Side-chain replacements in a nanobody against a GAF domain-containing protein

The target was a GAF domain-containing protein from Actinomycetes.

Target sequence: MRSRVVPDDGRRAVGRALALGVVGVGGRLDAEPADLAAAVAAVATRHDERTAARLERFAAVPDGAEAWTRDADGVFHRGVLTGGWRHDPDPLAWELDLTHVRPCRWDAAAPPPAVVEAFARGGLNFQRVRRA

Starting nanobody, numbered sequentially along the chain: QLQLVESGGGLVQAGGSMRLSCAASRNLDYYSVGWHRQAPGKQRELVAKILPTTTVYADSVKGRFTISRDNTKNTVYLQMNSLKVEDTAVYYCAAYDFAEGERYWGQGTQVTVSS

All structures and effects on binding were computed predictions rather than measurements.

The first variant changed the nanobody's Tyr30 to Leu in CDR1, Thr53 to His in CDR2, and Phe98 to Gln and Ala99 to Trp in CDR3. The starting design could not be placed reliably on the target, so these residues had no defined partners. Predicted binding deteriorated. The variant could not be placed either, leaving no contacts to explain the loss, and the start remained the parent.

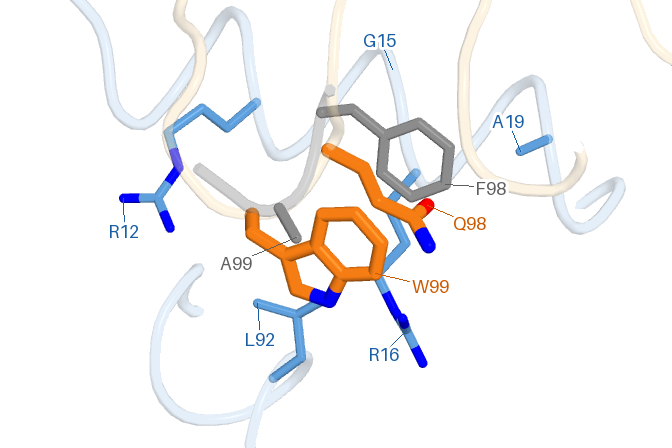
Phe98 to Gln and Ala99 to Trp near target Arg12, Ala19 and Leu92, with old side chains gray, new ones orange and target residues blue. The close-ups each come from a single predicted structure, whose polar contacts are dashed; the description keeps to bonds found in a majority of the models.

Next came Thr54 to His, at a CDR2 position likewise without defined partners. In predicted binding, the advantage went to the variant by a wide margin. The nanobody now took up a credible position, with His54 hydrogen-bonding to target His77 and lying against His77, Trp106 and Asp107. An imidazole offers a flat face as well as polar nitrogens, which probably suited this partly aromatic patch better than a short threonine. This became the parent.

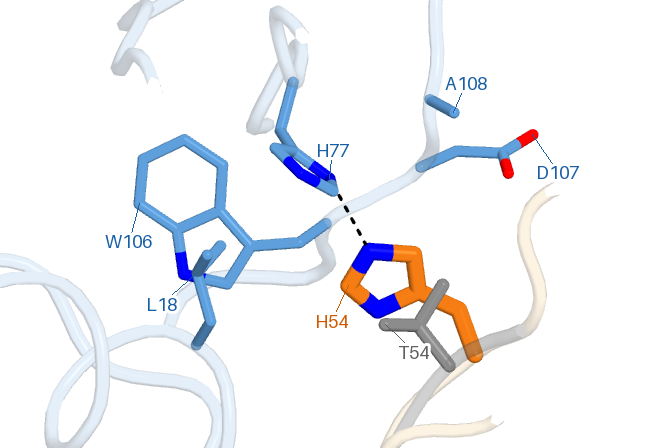
Thr54 to His beside target His77, Trp106 and Asp107.

Ala99 to Ile altered a CDR3 residue whose backbone hydrogen-bonded to target Arg12. The prediction flagged a loss of affinity. Isoleucine kept that bond and reached target Leu92, but nanobody Thr53 lost its packing against target Ala19. The branched side chain may have shifted the nanobody, gaining a contact in one loop at another's expense.

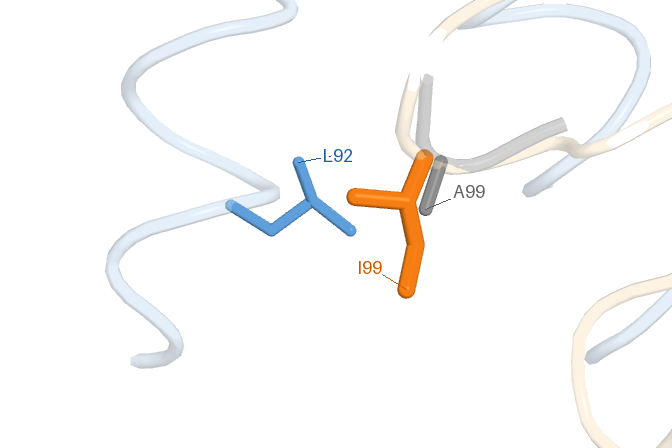
Ala99 to Ile beside target Leu92.

Pro52 to Tyr and Thr53 to Val were then combined with Phe98 to Gln and Ala99 to Met. Pro52, Thr53 and Phe98 all rested on target Ala19, and Phe98 also covered target Gly15. Thr53 hydrogen-bonded to the backbone of target Leu18, and the Ala99 backbone to target Arg12. Grafting these replacements onto the parent greatly loosened its predicted grip, and no reliable placement remained. Disturbing so many contacts with one helical region was the likely cause.

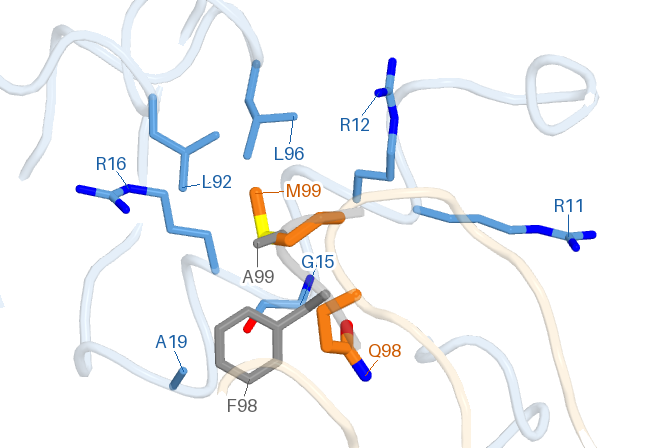
Phe98 to Gln and Ala99 to Met near target Arg12, Gly15 and Ala19.

Pro52 to Met and Val56 to Met changed two CDR2 residues, the proline against target Ala19 and the valine against target Val75 and Ala108. Modelled binding deteriorated sharply, and the complex became ill-defined. Long, flexible methionines may substitute poorly for compact side chains, and losing proline may have slackened the loop.

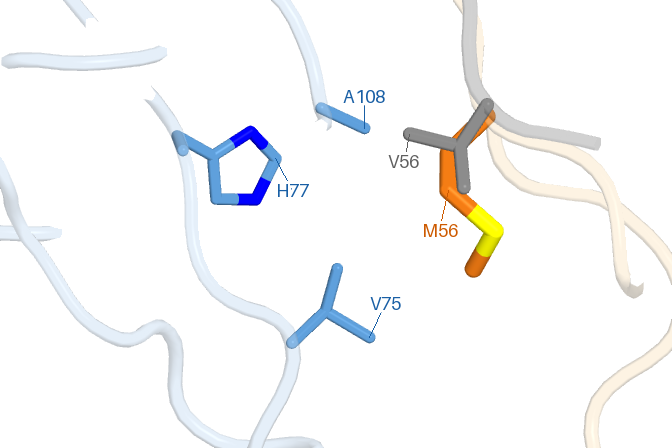
Val56 to Met beside target Val75, His77 and Ala108.

Thr55 to Ile was paired with Phe98 to Trp. Thr55, in CDR2, only grazed target Asp107 and Ala108, while Phe98 lay over target Gly15 and Ala19. The predicted advantage went to the variant, and both replacements were carried forward. Ile55 merely brushed target Asp107, whereas Trp98 kept the phenylalanine's partners and added target Arg16 and Leu92. Glycine and alanine a turn apart leave room on a helix for a broad ring, so the indole plausibly helped, although it was not tested alone.

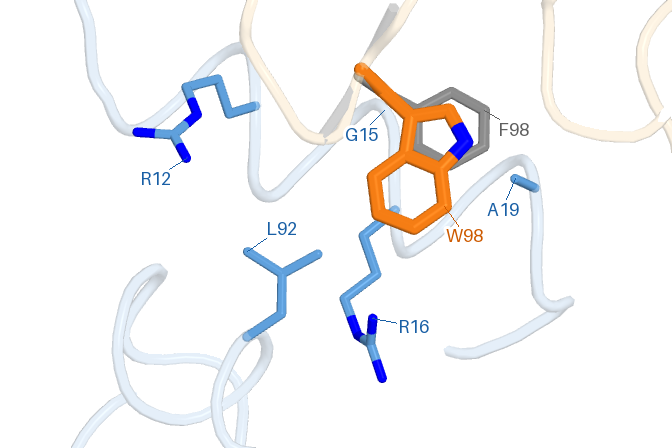
Phe98 to Trp beside target Gly15, Arg16, Ala19 and Leu92.

The next variant carried Leu51 to Phe and Ile55 to Leu in CDR2, with Tyr96 to Ala and Ala99 to Leu in CDR3. The old residues met target Leu18, Asp107 (lightly), Ala72 and Arg12, respectively. A large loss of affinity was predicted, with no dependable binding geometry. Removing the Tyr96 ring or crowding positions 51 and 99 could each have contributed.

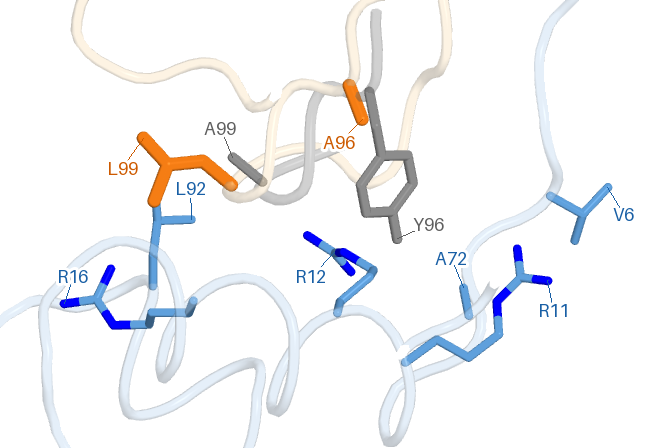
Ala99 to Leu and Tyr96 to Ala near target Arg12, Ala72 and Leu92.

Lys49 to Gln in CDR2 came with Tyr96 to Lys, Glu100 to Asp and Arg103 to Thr in CDR3. Lys49 formed salt bridges with target Asp71 and Asp73, and Arg103 with Asp73. Tyr96 sat on the intervening target Ala72, and Glu100 skimmed target Arg12. These replacements severely weakened the modelled grip and left the nanobody without a settled position. Giving up the salt bridges to this acidic patch was a plausible cause, and the new lysine evidently did not compensate.

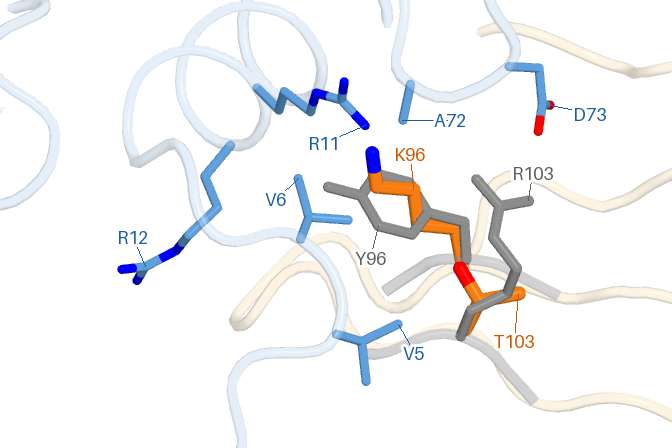
Tyr96 to Lys and Arg103 to Thr near target Ala72 and Asp73, with the variant superimposed on the parent's pose.

Val56 to Ile and Gly101 to Arg followed. The valine contacted target Val75 and Ala108, and the CDR3 glycine lay just within reach of target Val5 and Arg12. Predicted binding fell far below the parent's. Ile56 kept the valine's contacts and added target His77, while Arg101 pressed against target Arg12. Repulsion between the arginines seemed the likelier problem, though a cost from isoleucine could not be excluded.

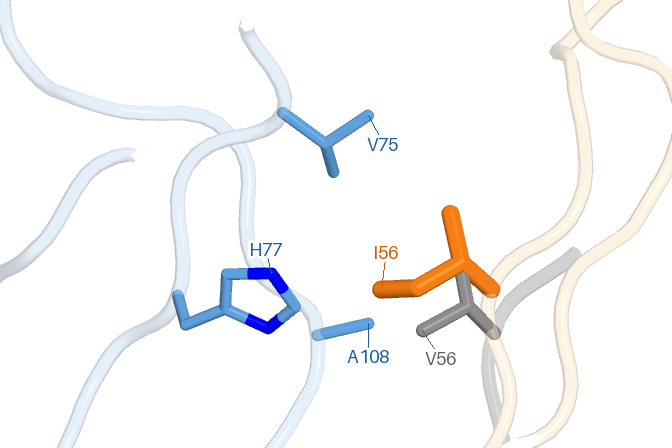
Val56 to Ile beside target Val75, His77 and Ala108.

Leu28 to Ile and Tyr30 to Leu were joined with Glu100 to Asp and Arg103 to Tyr. Neither CDR1 residue had a consistent partner, Glu100 grazed target Arg12, and Arg103 paired with target Asp73. The computed advantage lay with the variant, which became the parent. Tyr103 replaced the salt bridge with a hydrogen bond to the same aspartate. Ile28 made no lasting contact, and Leu30 and Asp100 only brushed target Ala19 and Arg12, respectively. These contacts did not readily explain the gain.

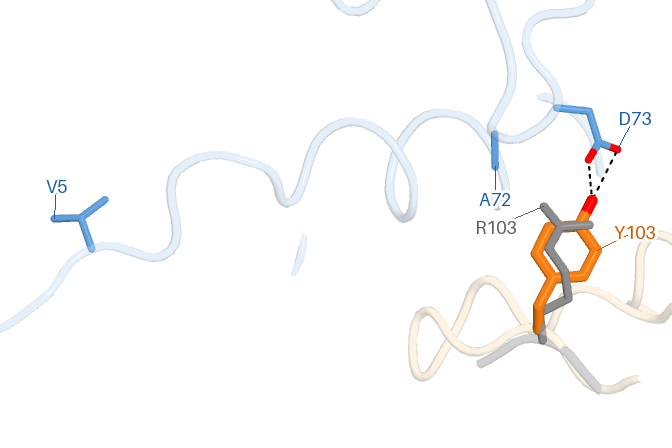
Arg103 to Tyr beside target Val5, Ala72 and Asp73.

Another variant combined His54 to Leu, Trp98 to Phe, Ala99 to Ser and Tyr103 to Lys. His54, the Ala99 backbone and Tyr103 hydrogen-bonded to target His77, Arg12 and Asp73, respectively, while Trp98 spanned target Gly15, Arg16, Ala19 and Leu92. The prediction signalled a large drop in affinity. Leu54 lost the hydrogen bond and its contact with target Asp107, Phe98 traded target Leu92 for Arg12, and nanobody Tyr96 came off target Ala72. Ser99 kept the backbone bond and Lys103 restored a salt bridge to target Asp73, but the losses apparently mattered more.

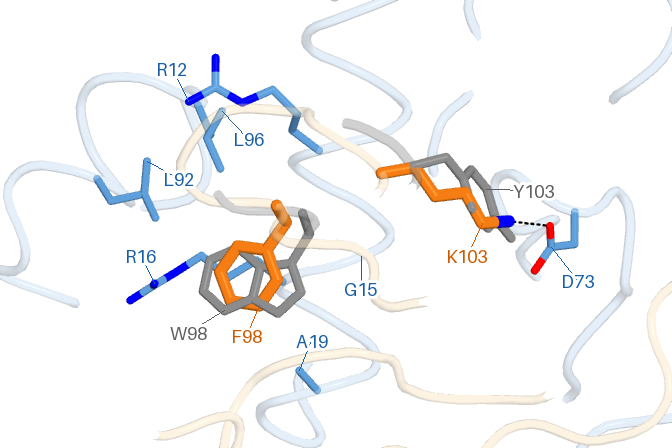
Trp98 to Phe and Tyr103 to Lys near target Arg12, Ala19, Asp73 and Leu92.

Lys49 to His and Val56 to Tyr replaced the lysine bridging target Asp71 and Asp73 and the valine on target Val75 and Ala108. Grafting them onto the parent loosened its predicted grip. His49 hydrogen-bonded to both aspartates and lay against target Asp73 and Val75, while Tyr56 kept the valine's partners. Nanobody Leu46 and Trp98 even gained contacts with target Asp73 and Arg12, respectively. A mostly neutral histidine probably could not match lysine's charge, though the tyrosine's bulk may also have hurt.

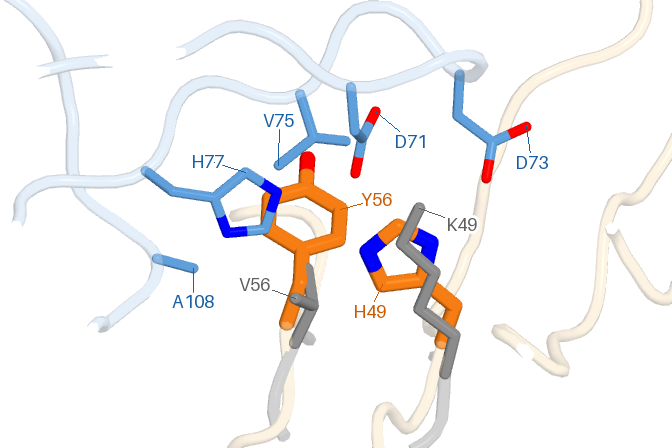
Lys49 to His and Val56 to Tyr beside target Asp71, Asp73, Val75 and Ala108.

Leu30 to Gly, Pro52 to Tyr, Asp100 to Gln and Gly101 to Tyr came together next. Pro52 rested on target Ala19, which Leu30 only grazed, and the other two lightly touched target Arg12. Computed binding deteriorated steeply, and no trustworthy complex emerged. Exchanging proline and glycines may have reshaped the loops, and the result matched the earlier variants that lost Pro52.

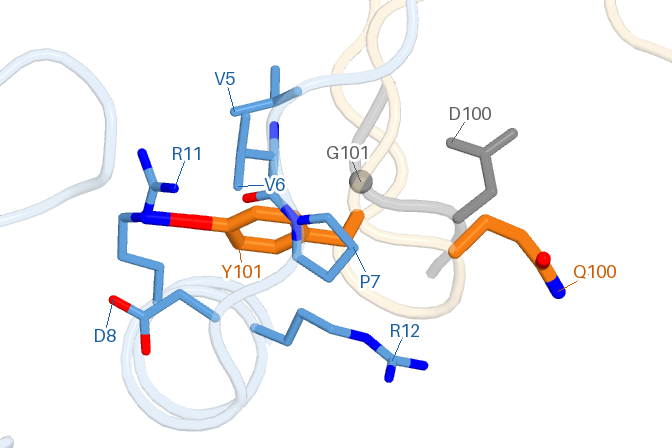
Gly101 to Tyr and Asp100 to Gln near target Val5, Arg11 and Arg12.

His54 to Leu was then paired with Tyr96 to Trp. The histidine engaged target His77, Trp106 and Asp107, and the tyrosine target Ala72. The predicted advantage went heavily to the parent. Trp96 added target Arg11, Arg12 and Gly15, while Leu54 again kept only its packing against target His77 and Trp106. Two large losses sharing Leu54 suggested that this site needed more than hydrophobic contact, though neither isolated the replacement.

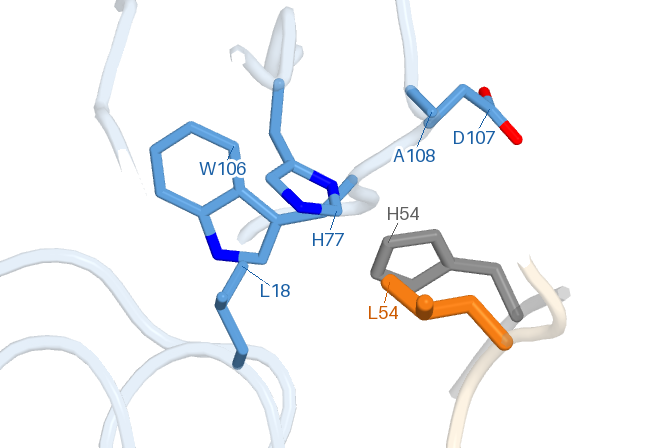
His54 to Leu beside target His77, Trp106 and Asp107.

Thr53 to Val was combined with Trp98 to Glu, Ala99 to Asp and Asp100 to Trp. Thr53 bonded to the backbone of target Leu18, Trp98 covered the target helix around Gly15, and the Ala99 backbone held target Arg12, which Asp100 skimmed. The prediction flagged a large affinity loss, and the nanobody could no longer be placed with confidence. Valine lacks threonine's hydroxyl and glutamate lacks the indole's surface, which may explain why added acids did not pay off despite nearby target arginines.

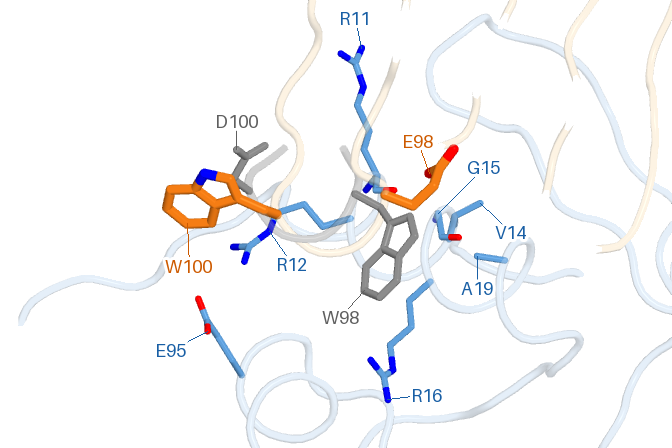
Trp98 to Glu and Asp100 to Trp near target Arg12, Gly15, Arg16 and Ala19, with the variant superimposed on the parent's pose.

The best design therefore carried Leu28 to Ile, Tyr30 to Leu, Thr54 to His, Thr55 to Ile, Phe98 to Trp, Glu100 to Asp and Arg103 to Tyr. Its interface was modelled with confidence, and it was predicted to bind far better than the start.

Final sequence: QLQLVESGGGLVQAGGSMRLSCAASRNIDLYSVGWHRQAPGKQRELVAKILPTHIVYADSVKGRFTISRDNTKNTVYLQMNSLKVEDTAVYYCAAYDWADGEYYWGQGTQVTVSS

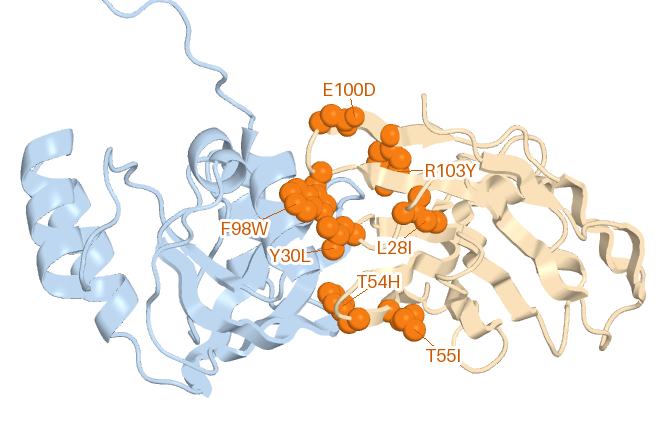
The final complex, with the target pale blue, the nanobody pale orange and side chains that differ from the start as orange spheres.

For this target, the predictions favored an interface built from CDR2 and CDR3. The clearest preference was for His54, a polar ring able to bond to target His77 while packing against Trp106 and Asp107. They also appeared to favor a broad aromatic at 98, over the target's Gly15 to Ala19 helix and Leu92, and a positive charge at 49, facing target Asp71 and Asp73. At 103, a neutral hydrogen-bond donor sufficed. Leu51, Pro52, Val56 and Tyr96 supplied packing against target Leu18, Ala19, Val75 and Ala72, respectively, while the Thr53 hydroxyl and the backbone of a small Ala99 supplied hydrogen bonds.

The predictions disfavored bulk at 99 and, on the weaker evidence of combined replacements, losing Pro52, enlarging Val56, putting leucine at 54 or placing a positive charge beside target Arg12. Extra contacts alone were a poor guide, since several variants gained them and were still predicted to bind less well.